User: The target is a bacterial RNA polymerase sigma-70 ECF-like HTH domain-containing protein: MGDITELLRAAQSGDSRCLDAVFAQVYATLRSLAASRLAAQSGEHTLGATALVHEAYLKLTGAQGLDLVDRHHFFACAARAMRQILVDRARARGALKRGADLARETLDHAEGIAAAEPELLDVDAALDRLDAIDPGARELVEMRVFAGLTLEQLAESSGRSLRSVNRDWQRARALLLAQLD

The starting minibinder is: PAEPEPGEPTYEELEILLEMGKSGNARHRNIANIFFLAEIRDLIMQASDDPEERARYRARVIYAKRHSSHAEYAEFQVNLIYELRERRAEHRAQ

Modelled complex:
Amino acid sequence: MGDITELLRAAQSGDSRCLDAVFAQVYATLRSLAASRLAAQSGEHTLGATALVHEAYLKLTGAQGLDLVDRHHFFACAARAMRQILVDRARARGALKRGADLARETLDHAEGIAAAEPELLDVDAALDRLDAIDPGARELVEMRVFAGLTLEQLAESSGRSLRSVNRDWQRARALLLAQLD
Amino acid sequence: PAEPEPGEPTYEELEILLEMGKSGNARHRNIANIFFLAEIRDLIMQASDDPEERARYRARVIYAKRHSSHAEYAEFQVNLIYELRERRAEHRAQ
């Protein structure tokens, strides 16, 4: 698998096989994160992980005006699609009181900052190790990083107190930092 | 400087994250950036109700990311966290 930036440039010249290769590389990364997230919610969700990644693929391939000039832009688009799916699922459960406004603000906020951080997806291995210790901590990190939710938004969407979510976030931070000893 | 709220990184924890953000090890930098970005997102929302002010903070993060070395970007993020904690304290006093 070649460098994603090189593949994206070739795909813009009309070679659809390069775009397929880009998606294959992104698909494996996104599937790993989705599978780990779904496992953290308890029960078996292999089909759910596949569905989540396929929905992101459809949003990405169906979106117009995508600017896929390099790896950074491609990951920003993929991360945005994944965040929209996660926010939409939270809204469908009725967890967000002002769902449309809150979801739009969340996506705008995450787009303005997280889109500049492509290396956020490169922490798969750390998230896998975190999942082995505390699947709930992995999910929390994924929602903060992948969906771009604030702790207040997470508390509201999950029906948990802010204090409880804050405590879990502190624990997730400590566990991730401990891996780098 | 305004104190961290319960659950927010302490000054000591921010020092650790700063050293990780300056590391030659990309994995260490990526993990530090996760925690910086999550903290900054929360603080922007807490420090202001004005969408235009929030957008200006976001633009500063994007600019710093694009125009800074890893070490400069790590320092920027820590300094922005301190600035936003002060702005939040001002906002709440209103």
């Amino acid at each position: 698998m070649g460098d994603i930036t090189e593949l994206l440039r070739a795909a813009q010249s009309g070679d659809s096989r390069c775009l397929d290769a880009v998606f294959a590389q992104v698909y494996a990364t996104l599937r790993s994160l989705a599978a780990s997230r779904l496992a953290a919610q308890s029960g078996e969700h292999t089909l759910g992980a596949t569905a989540l990644v396929h929905e992101a693929y459809l949003k990405l391939t169906g979106a117009q005006g995508l600017d896929l000039v390099d790896r950074h832009h491609f990951f920003a688009c993929a991360a945005r699609a994944m965040r929209q799916i996660l926010v939409d699922r939270a809204r469908a459960r009725g967890a967000l009181k002002r769902g449309a406004d809150l979801a739009r603000e969340t996506l705008d906020h995450a787009e303005g900052i997280a889109a500049a951080e492509p290396e956020l997806l490169d922490v798969d291995a750390a998230l896998d190790r975190l999942d082995a210790i505390d699947p709930g901590a992995r999910e929390l990190v994924e929602m903060r990083v992948f969906a771009g939710l604030t702790l207040e938004q997470l508390a509201e969407s999950s029906g948990r107190s802010l204090r409880s979510v804050n405590r879990d976030w502190q624990r997730a931070r400590a566990l991730l930092l401990a891996q780098l000893d | 400087p305004a104190e961290p709220e319960p659950g927010e990184p302490t000054y000591e924890e921010l020092e650790i994250l700063l050293e990780m953000g300056k590391s030659g090890n990309a994995r260490h930098r990526n993990i530090a950036n996760i925690f910086f970005l999550a903290e900054i997102r929360d603080l922007i929302m807490q420090a202001s109700d004005d969408p235009e002010e929030r957008a200006r903070y976001r633009a500063r993060v994007i600019y710093a990311k694009r125009h800074s070395s890893h070490a400069e970007y790590a320092e920027f993020q820590v300094n922005l966290i301190y600035e936003l904690r002060e702005r939040r304290a001002e906002h709440r006093a209103q």

Where do they meet?

Expert: Every structure and binding outcome here is computed, not measured. The binder's second helix lays Ile31 and Phe35 against target Trp169, Arg173, Leu176 and Leu180. Binder Glu13 and Asp42 form salt bridges with target Arg173 and Arg144, respectively, while the third helix covers the target loop around Ile113. Residues numbered above 100 are the target's, and the others discussed are the binder's.

User: With the start as the reference, what do Ile31 to Thr and Phe35 to Tyr do?

Expert: They are predicted to be strongly deleterious, leaving no reliable binding pose. Both bring hydroxyls to positions that lay against target Leu176. Burying polar groups may be costly, but the two effects cannot be separated.

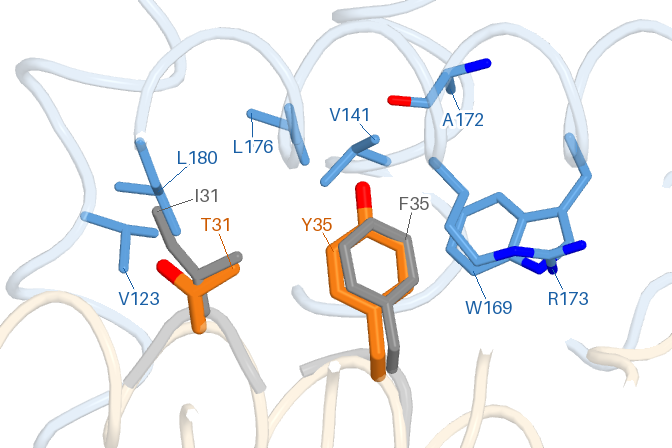
Ile31 to Thr and Phe35 to Tyr on the reference pose (old gray, new orange), with target Trp169, Leu176 and Leu180 in blue. Throughout, dashed lines are the polar contacts of just the one model drawn; only those that persist from model to model count as bonds in the text.

User: What about Arg27 to Ala with Asn30 to Arg?

Expert: This mutant is predicted to bind much more weakly, and its placement is uncertain. Arg27 only grazed target Leu180 and its neighbors, and Asn30 the patch around Asp122, so the old contacts hardly explain the loss.

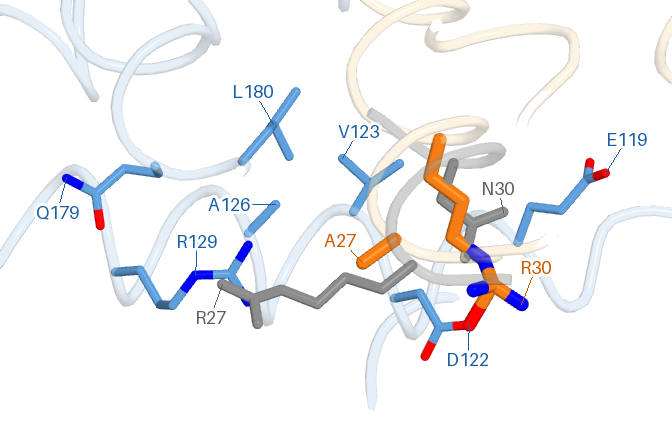
Arg27 to Ala and Asn30 to Arg, with target Glu119, Asp122 and Leu180.

User: And Ile31 to Ala with Leu37 to Met?

Expert: The pair is expected to hurt. Ala31 still reaches target Leu180 but loses Leu176, and Met37 gives up leucine's contacts with Ile113 and Glu117. The binder shifts, and its Gly7 and Pro9 leave target Arg173. Reduced hydrophobic packing is a plausible cause.

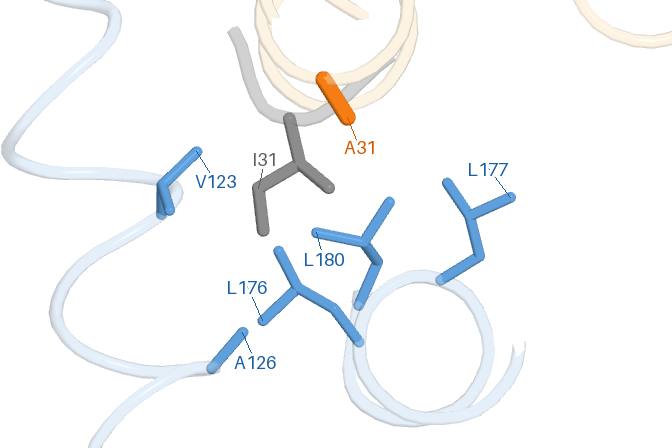
Ile31 to Ala, with target Val123, Leu176 and Leu180.

User: How do Ala38 to Asn and Ile62 to Leu fare?

Expert: They are predicted to be very harmful, and no dependable pose emerges. Ala38 sat against target Trp169, its backbone hydrogen-bonded to Arg144, while Ile62 touched Ile113 and Ala116. Polar asparagine may fit poorly, though either substitution could be responsible.

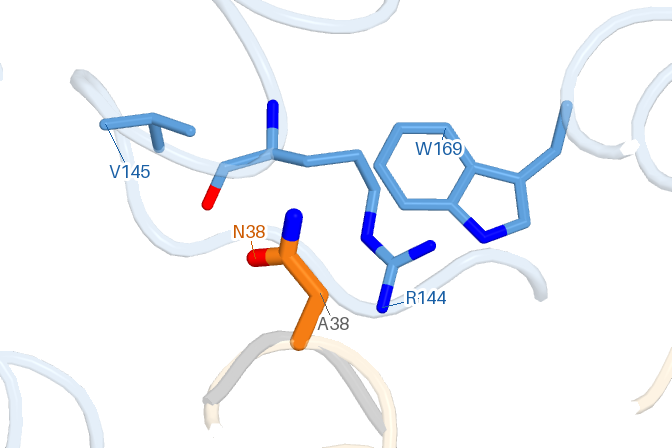
Ala38 to Asn on the reference pose, with target Arg144, Val145 and Trp169.

User: What about Pro9 to Tyr with Glu13 to Asp?

Expert: Much weaker binding is predicted, without a clear pose. Both original residues engaged target Arg173, proline by packing and glutamate by charge. The shorter aspartate may not reach it, and tyrosine may disturb the binder's opening loop.

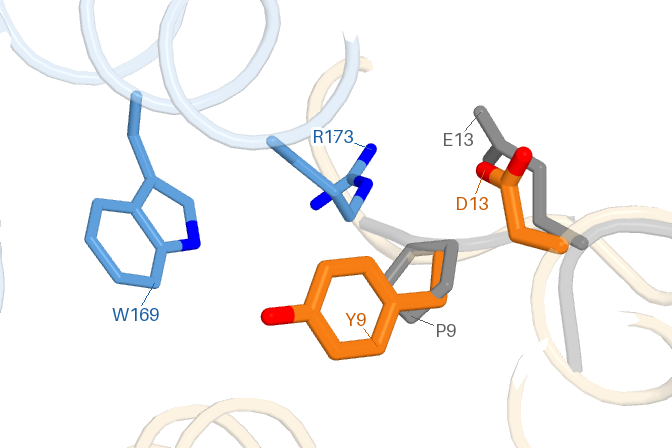
Pro9 to Tyr and Glu13 to Asp on the reference pose, with target Trp169 and Arg173.

User: And Ile16 to Arg with Ile62 to Ala?

Expert: These are predicted to be beneficial, and the mutant becomes the reference. Arg16, in the first helix, brushes target Leu177, where isoleucine had no lasting contact. Ala62 lets go of Ile113 and Ala116, and the binder shifts. Contacts are mostly lost, so they do not explain the gain.

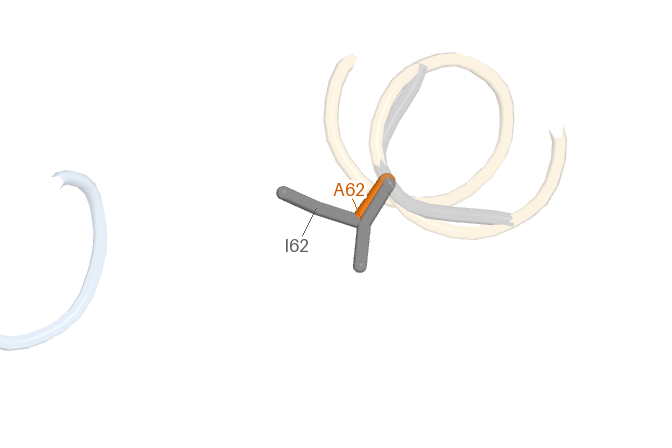
Ile62 to Ala, with the old binder overlaid on the new pose and no target residue near enough to draw.

User: What do Gly7 to Tyr and Ala38 to Lys do?

Expert: They are expected to hurt badly, leaving the binder without a convincing placement. Gly7 skimmed target Asn166, Gln170 and Arg173, and Ala38 bonded to Arg144 through its backbone. That arginine might repel lysine, or the loop might need glycine's flexibility.

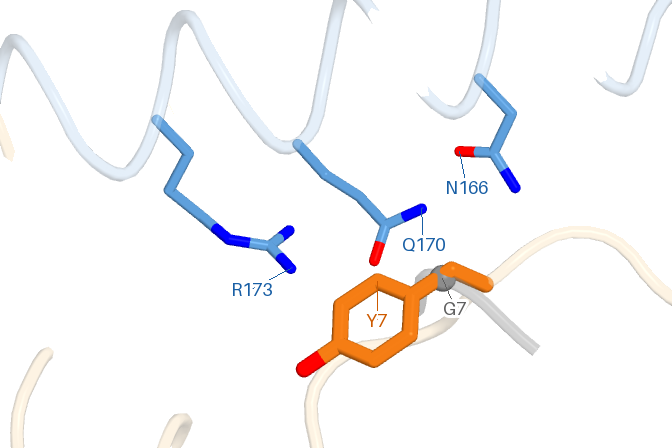
Gly7 to Tyr on the reference pose, with target Asn166, Gln170 and Arg173.

User: How about Asn30 to Arg with Ile34 to Ala?

Expert: The combination is predicted to be strongly deleterious. Arg30 loses asparagine's hydrogen bond to target Asp122 and its packing against Glu119, while Ala34 trades Val123 for Val145 as the binder moves. Both mutants carrying Arg30 fare badly, suggesting that opposite charge alone does not satisfy this acidic patch.

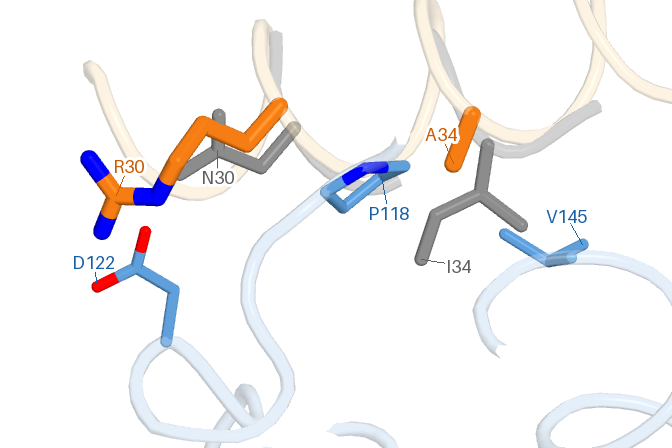
Asn30 to Arg and Ile34 to Ala, overlaid on the new pose, with target Pro118, Asp122 and Val145.

User: And Phe35 to Trp with Gln46 to His?

Expert: This mutant is predicted to bind far more weakly. Yet Trp35 adds target Leu177 to phenylalanine's contacts, and His46 hydrogen-bonds to Glu152, which glutamine only grazed. Binder Met20 does lose Leu180, but the contacts offer little explanation.

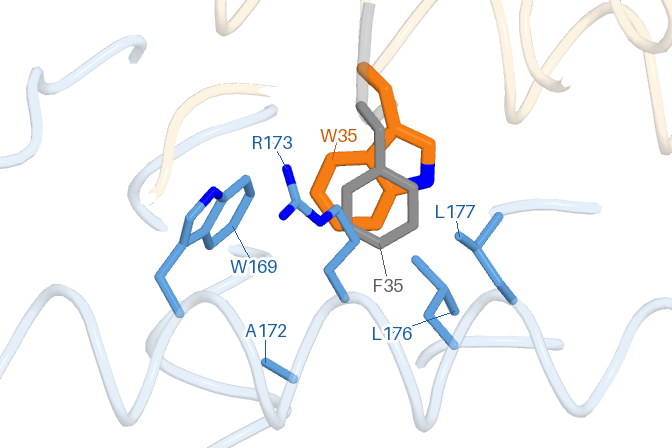
Phe35 to Trp, with target Trp169, Arg173, Leu176 and Leu177.

User: What if Phe35 to Trp comes with Ile34 to Trp?

Expert: That is predicted to be very harmful too, with no trustworthy pose. Two bulky neighboring rings may crowd the surface around target Val123 and Trp169, where isoleucine and phenylalanine fitted.

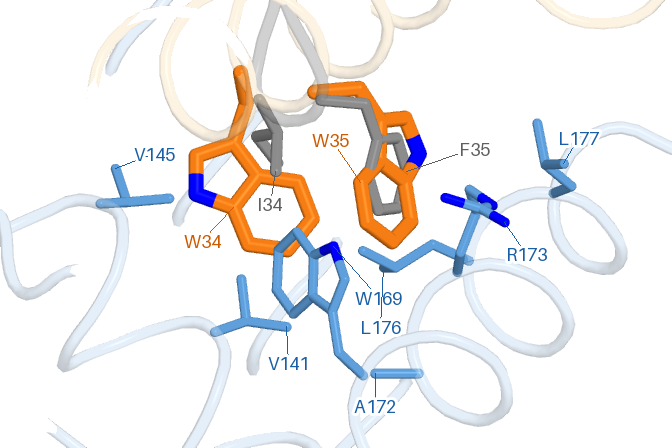
Ile34 to Trp and Phe35 to Trp on the reference pose, with target Val145, Trp169 and Leu176.

User: And Ile34 to Gly with Phe35 to Leu?

Expert: Tighter binding is predicted, so both enter the reference. Gly34 gives up target Val123 and just reaches Val145. Leu35 keeps Trp169 and Arg173 and exchanges Leu176 for Leu177. Binder Pro9 and Glu39 now engage Arg173, although Asn30 loses its hydrogen bond to Asp122. Less bulk may let the helix settle better.

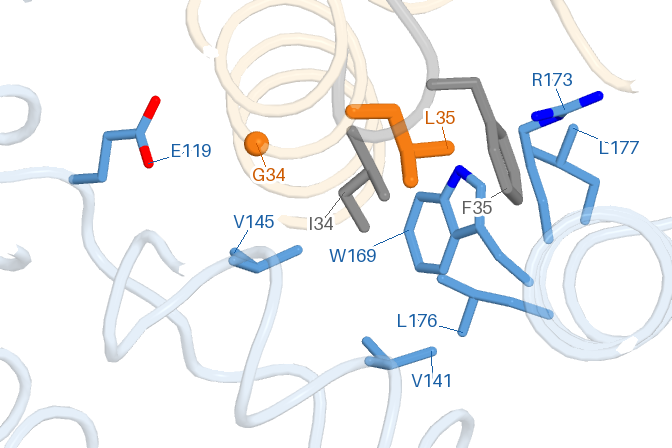
Ile34 to Gly and Phe35 to Leu, with target Val145, Trp169, Arg173 and Leu177.

User: What about Arg27 to Ala with Gly34 to Ala?

Expert: They are expected to help, and both are carried forward. Position 27 only skims target Asp122 either way, and Ala34 lightly meets Glu119 and Val123. The binder shifts, restoring the hydrogen bond from Asn30 to Asp122. Alanine may steady the helix better than glycine, though neither substitution is isolated.

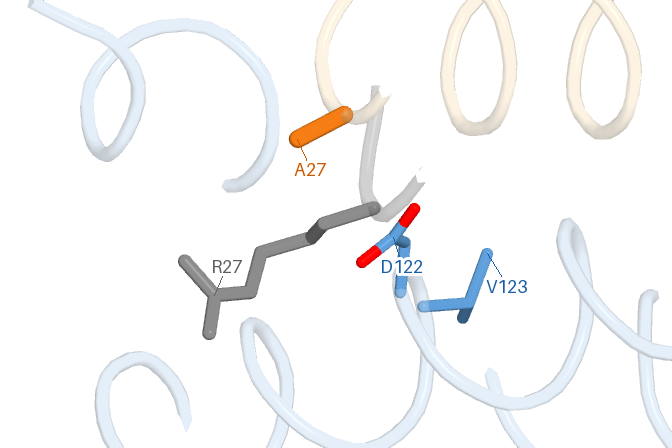
Arg27 to Ala, with target Asp122 and Val123.

User: How do Ala27 to Arg and Ile31 to Asn compare?

Expert: They are predicted to be deleterious. Arg27 makes only glancing contacts, while Asn31 keeps target Val123 and Leu180 but loses Asp122 and Leu176. Like threonine and alanine, asparagine probably covers this largely hydrophobic patch less well than isoleucine.

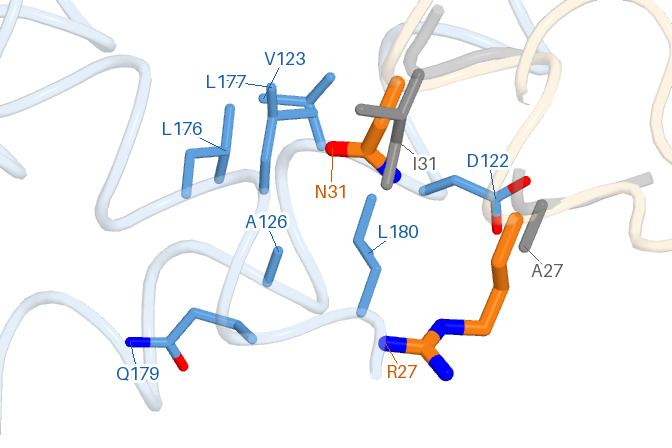
Ala27 to Arg and Ile31 to Asn, with target Asp122, Val123, Leu176 and Leu180.

User: And Asp42 to His with Ala62 to Tyr?

Expert: This mutant is predicted to bind more weakly. His42 gains a hydrogen bond to target Glu152 but forfeits the Arg144 salt bridge and the bond to Leu151's backbone. Tyr62 rests against His109. The new contacts apparently do not repay the loss.

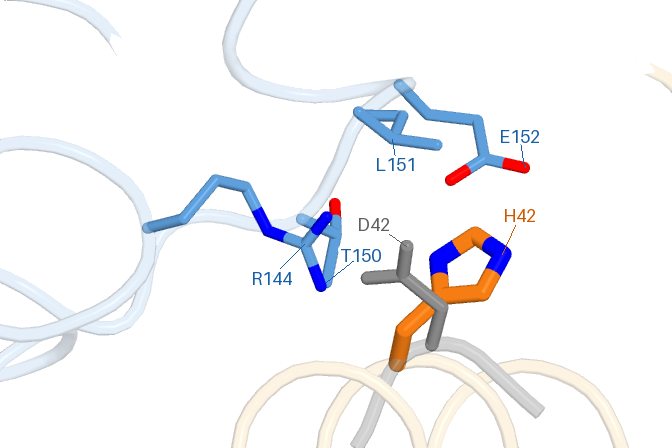
Asp42 to His, with target Arg144, Thr150, Leu151 and Glu152.

User: What do Ala38 to Tyr and Ala62 to Ser do?

Expert: They are predicted to be neutral, so the reference stands. Tyr38 keeps the backbone bond to target Arg144 and adds packing and hydrogen bonds at Ala115 and Val145, while Ser62 grazes Ile113. Binder Arg41 loses its bond to Arg144's backbone, and Asp42 its packing against Leu151, perhaps offsetting those gains.

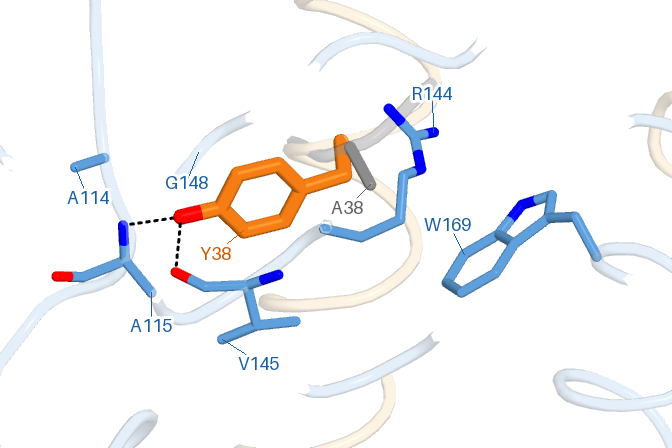
Ala38 to Tyr, with target Ala115, Arg144 and Val145.

User: Which design ranks highest overall?

Expert: The one carrying Ile16 to Arg, Arg27 to Ala, Ile34 to Ala, Phe35 to Leu and Ile62 to Ala. Its interface is confidently modelled, and it is predicted to bind far more tightly than the start: PAEPEPGEPTYEELERLLEMGKSGNAAHRNIANALFLAEIRDLIMQASDDPEERARYRARVAYAKRHSSHAEYAEFQVNLIYELRERRAEHRAQ

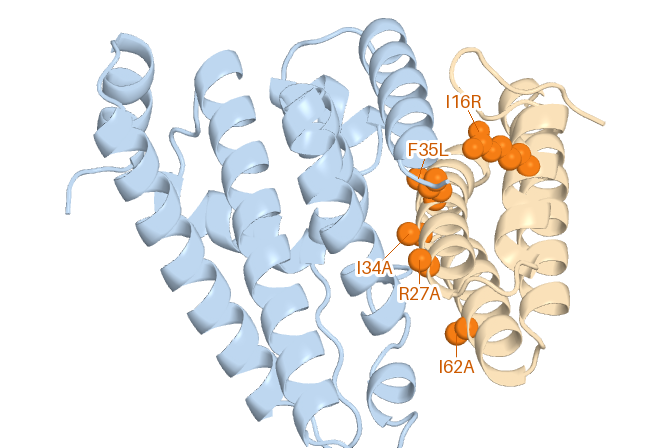
The final complex, with the target pale blue, the binder pale orange and substituted side chains as orange spheres.

User: What does this target want from a binder?

Expert: The predictions favor medium-sized hydrophobic side chains, Ile31 and Leu35, against target Trp169, Leu176, Leu177 and Leu180, with a small neighbor at 34. Around them, they favor acidic Glu13 and Glu39 for target Arg173, Asp42 for Arg144, and a hydrogen-bonding Asn30 for Asp122. Position 38 bonds through its backbone and accepts alanine or tyrosine.

They disfavor tryptophan at 34 or 35, small or polar residues at 31, arginine at 30, asparagine or lysine at 38, and replacing the acids at 13 or 42. Because the substitutions come in pairs, these preferences are inferences, and extra contacts alone do not ensure tighter predicted binding.